A tryptophan on a β-strand marks this site on the target, a DUF695 domain-containing protein from Bacteroidota. Around it lie further strands and loops bearing hydrophobic and charged side chains.

Target sequence: MTDDRYTYLKVPEEHYYEFYSEGPKGVIKKVVRYSLVEELPYKIYNLGFGDWDDKYQDVDDLVNSNNDDRQKVLGTVADTVIDFLNNHPHAAVFAKGSTAARTRLYQMNILAYWKEITEASYLVQGYLNEDWQPFEKGINFEAFIIRKKF

Starting 74-residue minibinder: MTKEEVFEELSIIFLEYGLSLPQKGNDEKFMKEVSELKKEAISKGASEKDFDEIFEKLLEATKHLSKRLFNKDN

Co-folded model of the target and the binder:
């Protein structure tokens, strides 16, 4: 019995997901946005994740406040990736953190959900040494591509 | 097959093999799937010239994709 994810709100026309982290720092709006960055050879969307910045009305991917709920937040982000790819099965998601530490958070999330990823027919590749290779435990990658397998 | 259908089917093959193809591009399985799609497309009325042009466009796009993904917005 796990309740390790937040419920998110989806705005399908915007490729946009939001949820509210709750913890010692109060309520913090988190946003996941998928932005089209390439159309060839297939559509690739950038995963943008971070705190909502009310001043600029945009996600600030340099700020990702930790509200003592890291696992729950990362699980919620993983849920949005799965939802996005199920609705865009011929596209891929590109994930690179704004810092190396944030890229490690994506890597930890992939590891935590590895069984579900492989059983649900998703493929993860990591970028290292100017090349893409299959994701492997124990290797620190610089970025990730996630897509459905056919 | 229309040009749009050729494009869509080719894009799926490129997606199946990921970003490392066709830079590592001697993958016998990849080229077999492309060849089989080409035969099917021609049998359904597609132009061989149109197929080859679309394939080359996708191939060229793939060659520099990683550089484009990491450029400027990160």
């Amino acid at each position: 019995m796990t309740d390790d994810r937040y419920t998110y709100l989806k705005v399908p026309e915007e490729h946009y997901y939001e949820f509210y982290s709750e913890g010692p720092k109060g309520v913090i709006k988190k946003v996941v946005r998928y932005s089209l960055v390439e159309e060839l050879p297939y559509k690739i969307y950038n995963l943008g994740f971070g705190d909502w910045d009310d001043k600029y009305q945009d996600v600030d991917d340099l700020v990702n406040s930790n509200n003592d709920d890291r696992q729950k937040v990362l699980g919620t982000v993983a849920d949005t990736v799965i939802d996005f790819l199920n609705n865009h099965p011929h596209a891929a998601v590109f994930a690179k953190g704004s810092t190396a530490a944030r890229t490690r958070l994506y890597q930890m999330n992939i590891l935590a959900y590895w069984k579900e990823i492989t059983e649900a027919s998703y493929l993860v590749q990591g970028y290292l040494n100017e090349d893409w290779q299959p994701f492997e435990k124990g290797i620190n990658f610089e970025a990730f591509i996630i897509r459905k397998k056919f | 097959m229309t040009k749009e259908e050729v494009f869509e089917e080719l894009s799926i093959i490129f997606l199946e093999y990921g970003l490392s193809l066709p830079q590592k591009g001697n993958d016998e399985k990849f080229m077999k799937e492309v060849s089989e799609l080409k035969k099917e497309a021609i049998s359904k009325g597609a132009s061989e010239k149109d197929f080859d042009e679309i394939f080359e466009k996708l191939l060229e796009a793939t060659k520099h994709l990683s550089k484009r993904l990491f450029n400027k917005d990160n």

All structures and binding outcomes here were computed, and none was measured. Each trial mutated the baseline, meaning the best binder found up to that point.

## Trial 1: position 43

Ser43→Glu changed a residue in the binder's second helix that made no lasting contact with the target. The short version: likely no change in binding. Glutamate also stayed clear of the target, so its charge presumably mattered little. The baseline was kept.

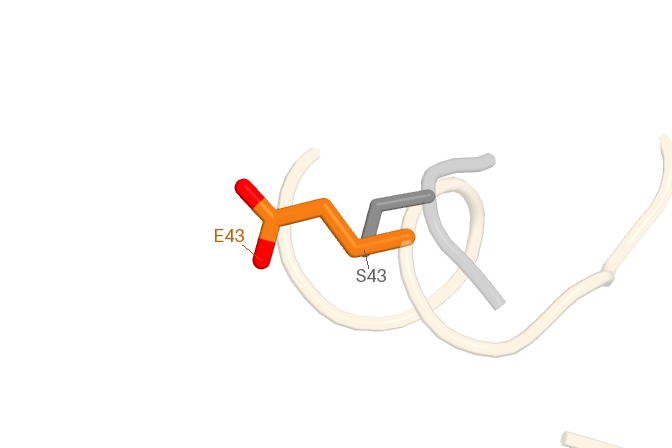
Ser43→Glu, with no target residue near enough to draw; close-ups show old side chains in gray, new ones in orange and target residues in blue. Only one of the repeated predictions is pictured each time, with dashes for its possible hydrogen bonds; the discussion ignores those that don't recur across predictions.

## Trial 2: positions 14 and 62

Phe14→Ile + Thr62→Leu altered the first and third helices, where Phe14 rested on the target's Pro41 and Tyr42, and Thr62 grazed Pro41. In the computational screen, the pair was predicted to weaken binding, and it was dropped. Both new residues met Pro41, but Ile14 missed Tyr42, and the binder's Leu15 lost the target's His90 and Phe150. Thinner hydrophobic coverage may explain the result.

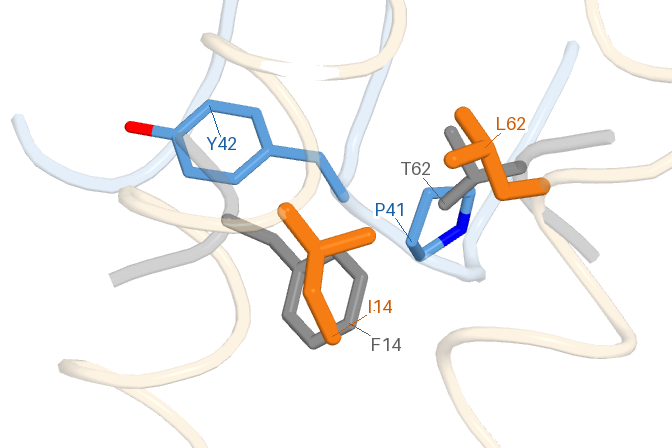
Phe14→Ile + Thr62→Leu beside the target's Pro41 and Tyr42.

## Trial 3: positions 14, 65 and 70

Phe14→Tyr + Leu65→Glu + Phe70→Tyr revisited Phe14 and changed two third-helix residues. Leu65 lay against the target's Glu38 and Ile44, and Phe70 against its Phe94, Lys96, Tyr127, Trp132 and Ala143. Carrying these mutations, the binder was predicted to be far weaker than the baseline, which stayed. No reliable complex emerged. An acid near Glu38 is a plausible cause, though either added hydroxyl could have contributed.

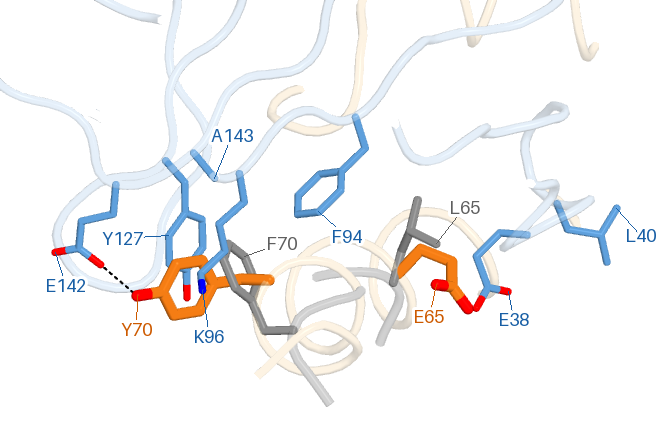
Leu65→Glu and Phe70→Tyr with target residues including Glu38, Phe94 and Tyr127.

## Trial 4: position 65

Leu65→Lys alone replaced the leucine covering the target's Glu38 and Ile44. The predicted binding outlook was strongly negative, and the leucine stayed. Again the binder could not be placed with confidence. Although lysine might have paired with Glu38, this spot seemed to prefer a nonpolar side chain.

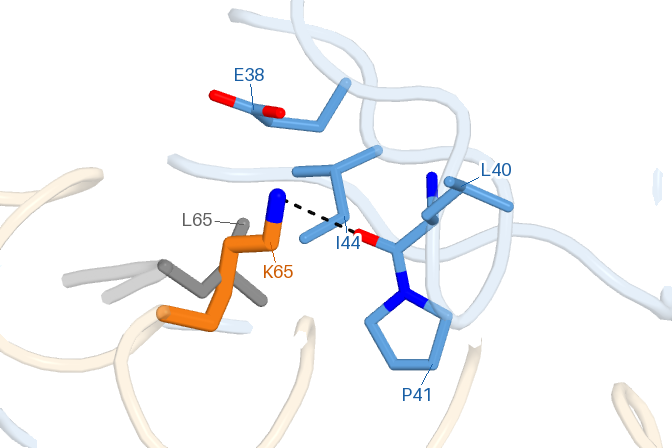
Leu65→Lys near the target's Glu38, Leu40, Pro41 and Ile44.

## Trial 5: positions 22 and 70

Pro22→Asn + Phe70→Met changed a loop proline with no regular target partner, and the phenylalanine lying among the target's strands. Here the variant was predicted to bind better, and it became the baseline. Met70 kept the phenylalanine's partners except Trp132, whose backbone gained a hydrogen bond from the binder's Gln23. Asn22 brushed the target's Asp131. Flexible methionine may have fitted better, or the loop may have benefited; the trial could not separate these effects.

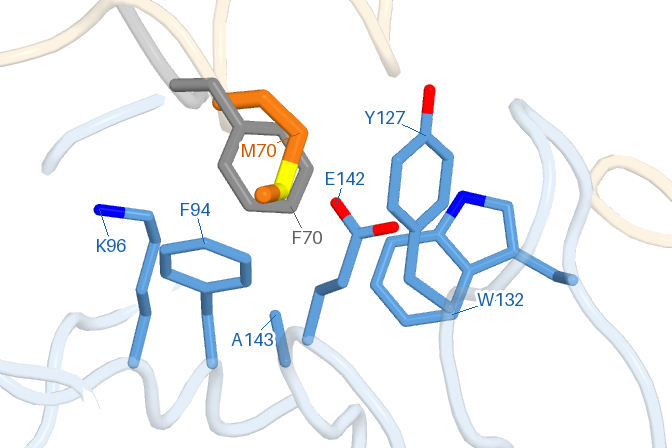
Phe70→Met among the target's Phe94, Lys96, Tyr127, Trp132 and Ala143.

## Trial 6: positions 16, 22 and 74

Glu16→Lys + Asn22→Pro + Asn74→Leu restored the proline and changed two other residues. First-helix Glu16 had a backbone hydrogen bond to the target's Arg147. Asn22 only skimmed the target's Asp131, and terminal Asn74 its Asn46 and Lys96. In short, binding likely improved, and this became the baseline.

Lys16 kept the backbone bond and reached the target's Phe150, while Leu74 settled against its Asn46. The binder's Gln23 lost its hydrogen bond, but Lys24 regained a salt bridge to the target's Asp131. Extra nonpolar contact at both edges may have helped.

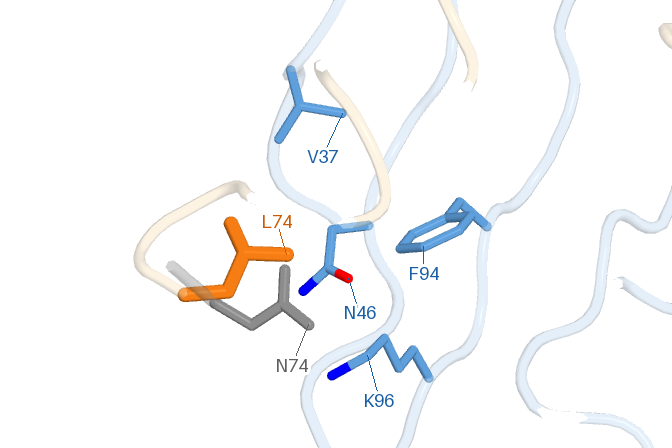
Asn74→Leu near the target's Val37, Asn46, Phe94 and Lys96.

## Trial 7: positions 58 and 70

Leu58→Tyr + Met70→Glu replaced third-helix residues touching the target's Pro41 and its Phe94 patch, respectively. The screen predicted much weaker binding, so both were discarded. Tyr58 covered the target's Leu40 and Pro41, though the binder's Phe7 lost Leu40. Glu70 hydrogen-bonded to the target's Tyr127 but abandoned Phe94, Lys96 and Ala143. That bond probably could not repay the lost packing.

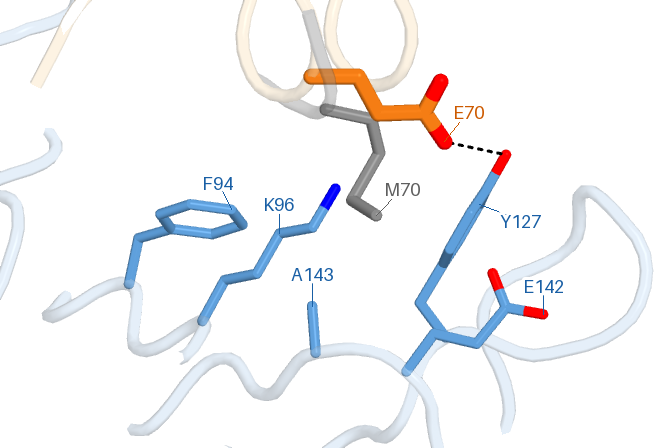
Met70→Glu with the target's Phe94, Lys96, Tyr127, Glu142 and Ala143.

## Trial 8: position 72

Lys72→Phe altered the binder's tail, where lysine lay along the target's Val37 and Glu38, hydrogen-bonding to the former's backbone and forming a salt bridge with the latter. With phenylalanine, the binder was probably no different in strength from the baseline, which remained. Only the Val37 contact survived, suggesting that the polar links were worth little, perhaps because water competes for them.

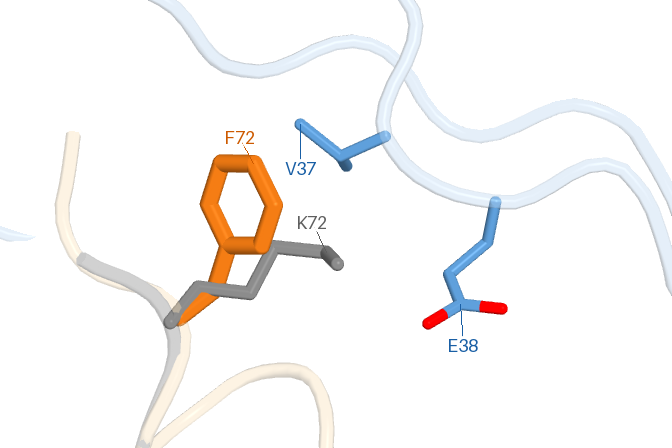
Lys72→Phe beside the target's Val37 and Glu38.

## Trial 9: positions 17 and 72

Tyr17→Leu + Lys72→Arg changed a first-helix residue at the fringe of the target's Arg147, and the same tail lysine bridging Glu38. The computed outlook was neutral, and neither was adopted. Leu17 stayed marginal, and Arg72 touched only the target's Val37. The binder's Lys16 and Lys24 also lost their polar links, which were apparently dispensable here.

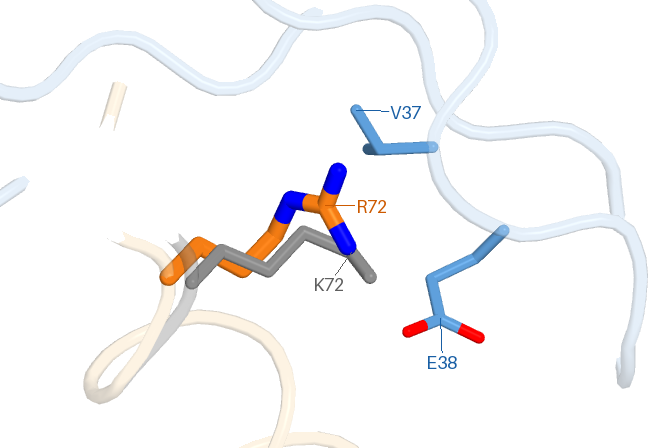
Lys72→Arg beside the target's Val37 and Glu38.

## Trial 10: position 62

Thr62→Asn changed the third-helix threonine that just reached the target's Pro41. This variant was expected to bind better and became the baseline. Asn62 sat more fully against Pro41. The binder's Leu58 gained the target's Leu40, and Arg68 hydrogen-bonded to that leucine's backbone, although Lys24 lost its salt bridge. Removing a β-branched side chain may have let the helix sit closer to this target loop.

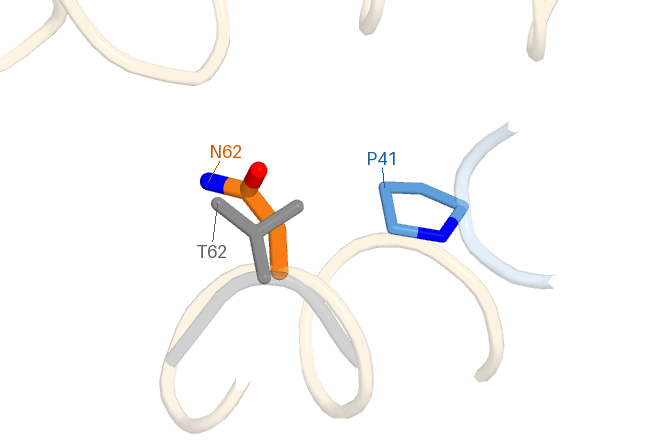
Thr62→Asn against the target's Pro41.

## Trial 11: positions 57, 69 and 72

Lys57→Gln + Leu69→Glu + Lys72→Leu changed third-helix residues resting on the target's Leu40 (Lys57) and its Ile44 and Phe94 (Leu69), plus the tail lysine at Val37 and Glu38. The short version: likely worse binding, so the baseline stood.

The binder shifted. Gln57 kept its partner, while Leu72 only grazed the target's Asn46. Glu69 left its hydrophobic partners for the target's Tyr127 and a salt bridge with Lys96, close to the like-charged Glu142. The binder's Leu65 also lost Ile44. New hydrogen bonds from the binder's loop apparently did not compensate.

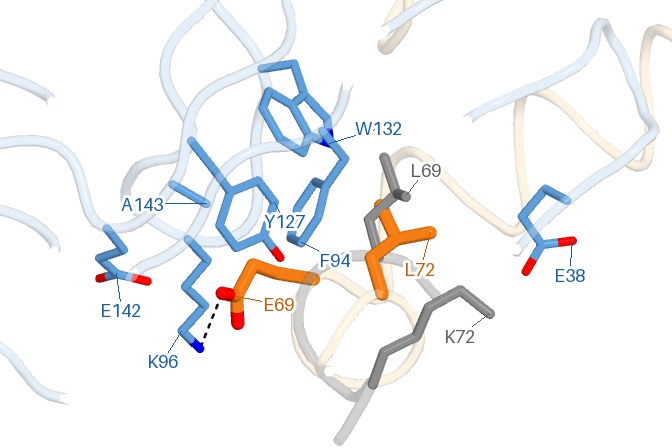
Leu69→Glu + Lys72→Leu, with the old binder overlaid on the new pose, near the target's Phe94, Lys96, Tyr127 and Glu142.

## Trial 12: positions 23 and 58

Gln23→Arg + Leu58→Asp replaced a loop residue skimming the target's Trp132 and the leucine on its Leu40 and Pro41. The screen predicted essentially unchanged binding, and the baseline was retained. Arg23 formed a salt bridge with the target's Asp131, while Asp58 kept only Pro41. Gain and loss may have cancelled, or both may have been minor.

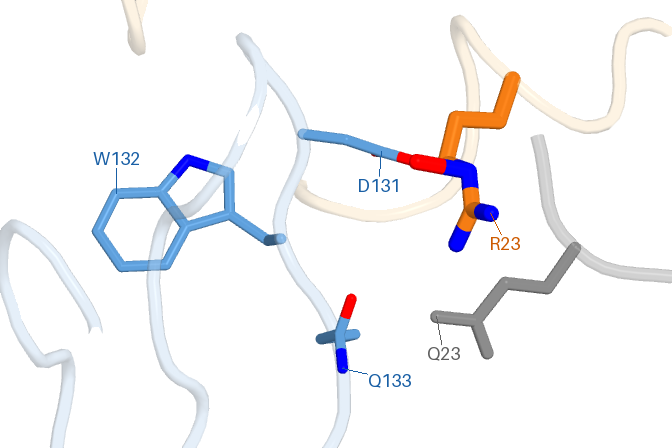
Gln23→Arg, with the old binder overlaid on the new pose, by the target's Asp131, Trp132 and Gln133.

## Trial 13: position 65

Leu65→Lys returned on the newer baseline, where leucine touched the target's Glu38, Pro41 and Ile44. Carrying it, the binder was probably weaker, and the mutation was dropped. This time a complex was modelled, with Lys65 against Pro41, Tyr42 and Ile44 but no salt bridge to Glu38. Placing an unpaired charge among these residues was likely costly.

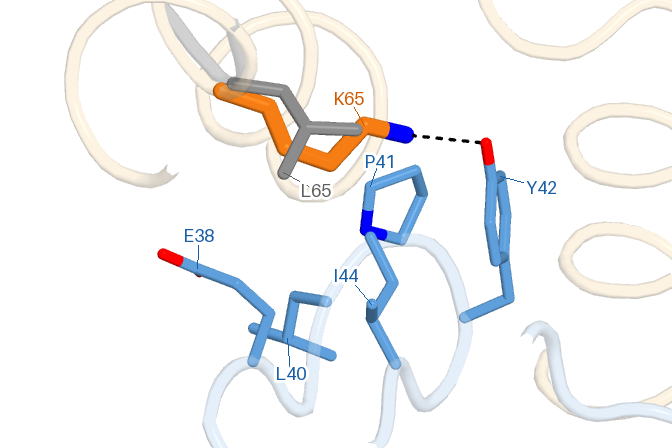
Leu65→Lys among the target's Glu38, Leu40, Pro41, Tyr42 and Ile44.

## Trial 14: positions 65, 66 and 69

Leu65→Pro + Ser66→Gly + Leu69→Ile changed both third-helix leucines over the target's Ile44 and the serine hydrogen-bonded to its Trp132. The predicted outlook was strongly negative, and the baseline held. Ile69 retained Ile44 and Phe94, but Pro65 and Gly66 merely brushed Trp132, and the binder's Arg68 lost its hydrogen bond to the target's Leu40. Proline and glycine both destabilize helices, which probably compounded the lost contacts.

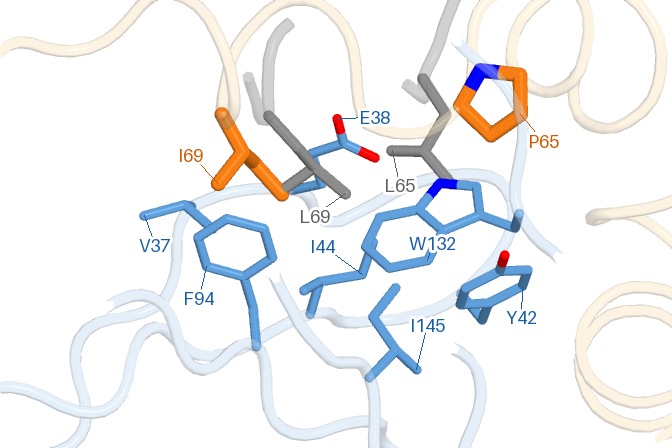
Leu65→Pro and Leu69→Ile near the target's Ile44, Phe94 and Trp132.

## Trial 15: positions 15, 19 and 66

Leu15→Gln + Leu19→Ile + Ser66→Met spanned three binder segments. First-helix Leu15 nestled among the target's Tyr42, His90, Arg147 and Phe150, with a backbone hydrogen bond to Arg147. Loop residue Leu19 touched the target's Gln125, Trp132 and Ile145, and Ser66 hydrogen-bonded to Trp132. This variant was predicted to bind far worse and was set aside.

All three kept their neighbors, but both hydrogen bonds disappeared, and the binder's Lys57 and Leu58 slipped off the target's Leu40. Polar glutamine may have suited the largely aromatic pocket poorly, though its effect was not isolated.

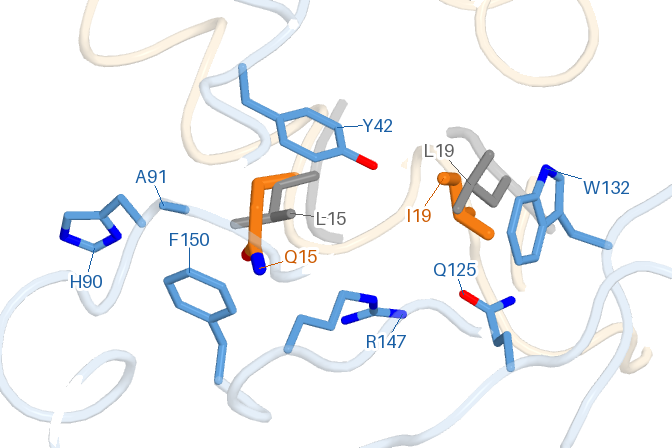
Leu15→Gln and Leu19→Ile with the target's Tyr42, His90, Gln125, Trp132, Arg147 and Phe150.

## Trial 16: positions 14 and 15

Phe14→Leu + Leu15→Thr shrank the first-helix residues on the target's Pro41 and Tyr42 and in the adjoining pocket. In brief, binding was likely much worse, and the baseline stayed. Leu14 kept both partners. Thr15 retained the backbone bond but lost the target's His90, and the binder's Lys57 and Leu58 again left Leu40. The smaller side chains probably underfilled this surface.

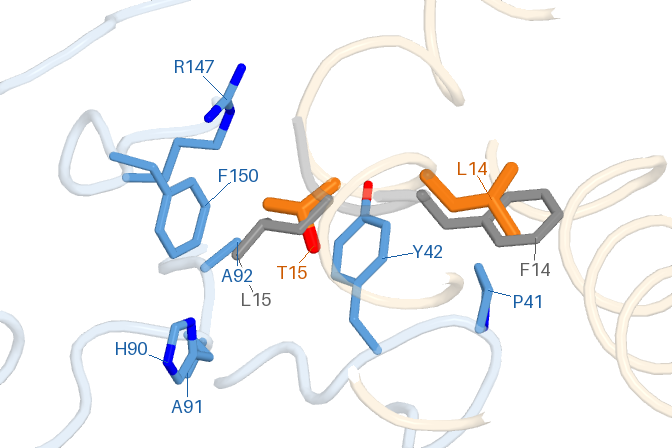
Phe14→Leu + Leu15→Thr near the target's Pro41, Tyr42, His90, Arg147 and Phe150.

## What this target wants

The best design came from trial 10 and carried Glu16→Lys + Thr62→Asn + Phe70→Met + Asn74→Leu. It was predicted to bind far better than the starting design, with a confidently modelled interface.

Final sequence: MTKEEVFEELSIIFLKYGLSLPQKGNDEKFMKEVSELKKEAISKGASEKDFDEIFEKLLEANKHLSKRLMNKDL

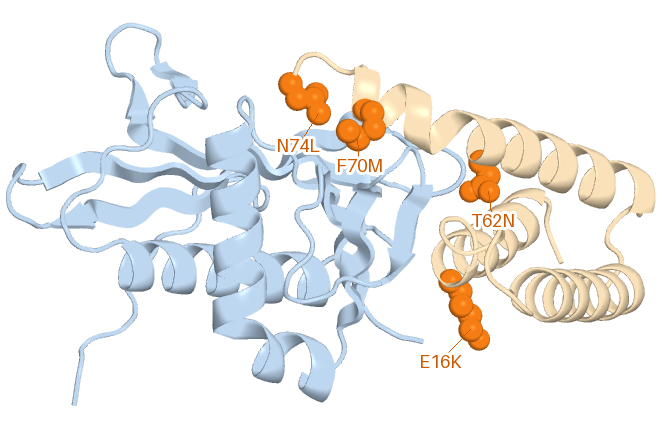
The final complex, with the target pale blue, the binder pale orange and side chains differing from the start as orange spheres.

The predictions favored a hydrophobic center: binder Phe14 and Leu15 around the target's Tyr42, Leu65 and Leu69 over its Ile44, and Met70 on its Phe94 patch. Leu65 had the most direct support, having been mutated alone. At the target's Trp132, the best design kept nonpolar Leu19 and small, hydrogen-bonding Ser66.

Around that center, the predictions favored Asn62 against the target's Pro41 and, as part of a group, Lys16 and Leu74 at the edges. Binder positions 17, 23, 43 and 72 appeared tolerant, and peripheral salt bridges seemed to add little. They argued against charges at 65, 69 or 70, smaller or more polar residues at 14 and 15, and helix breakers in the third helix, though most of that evidence came from combined mutations.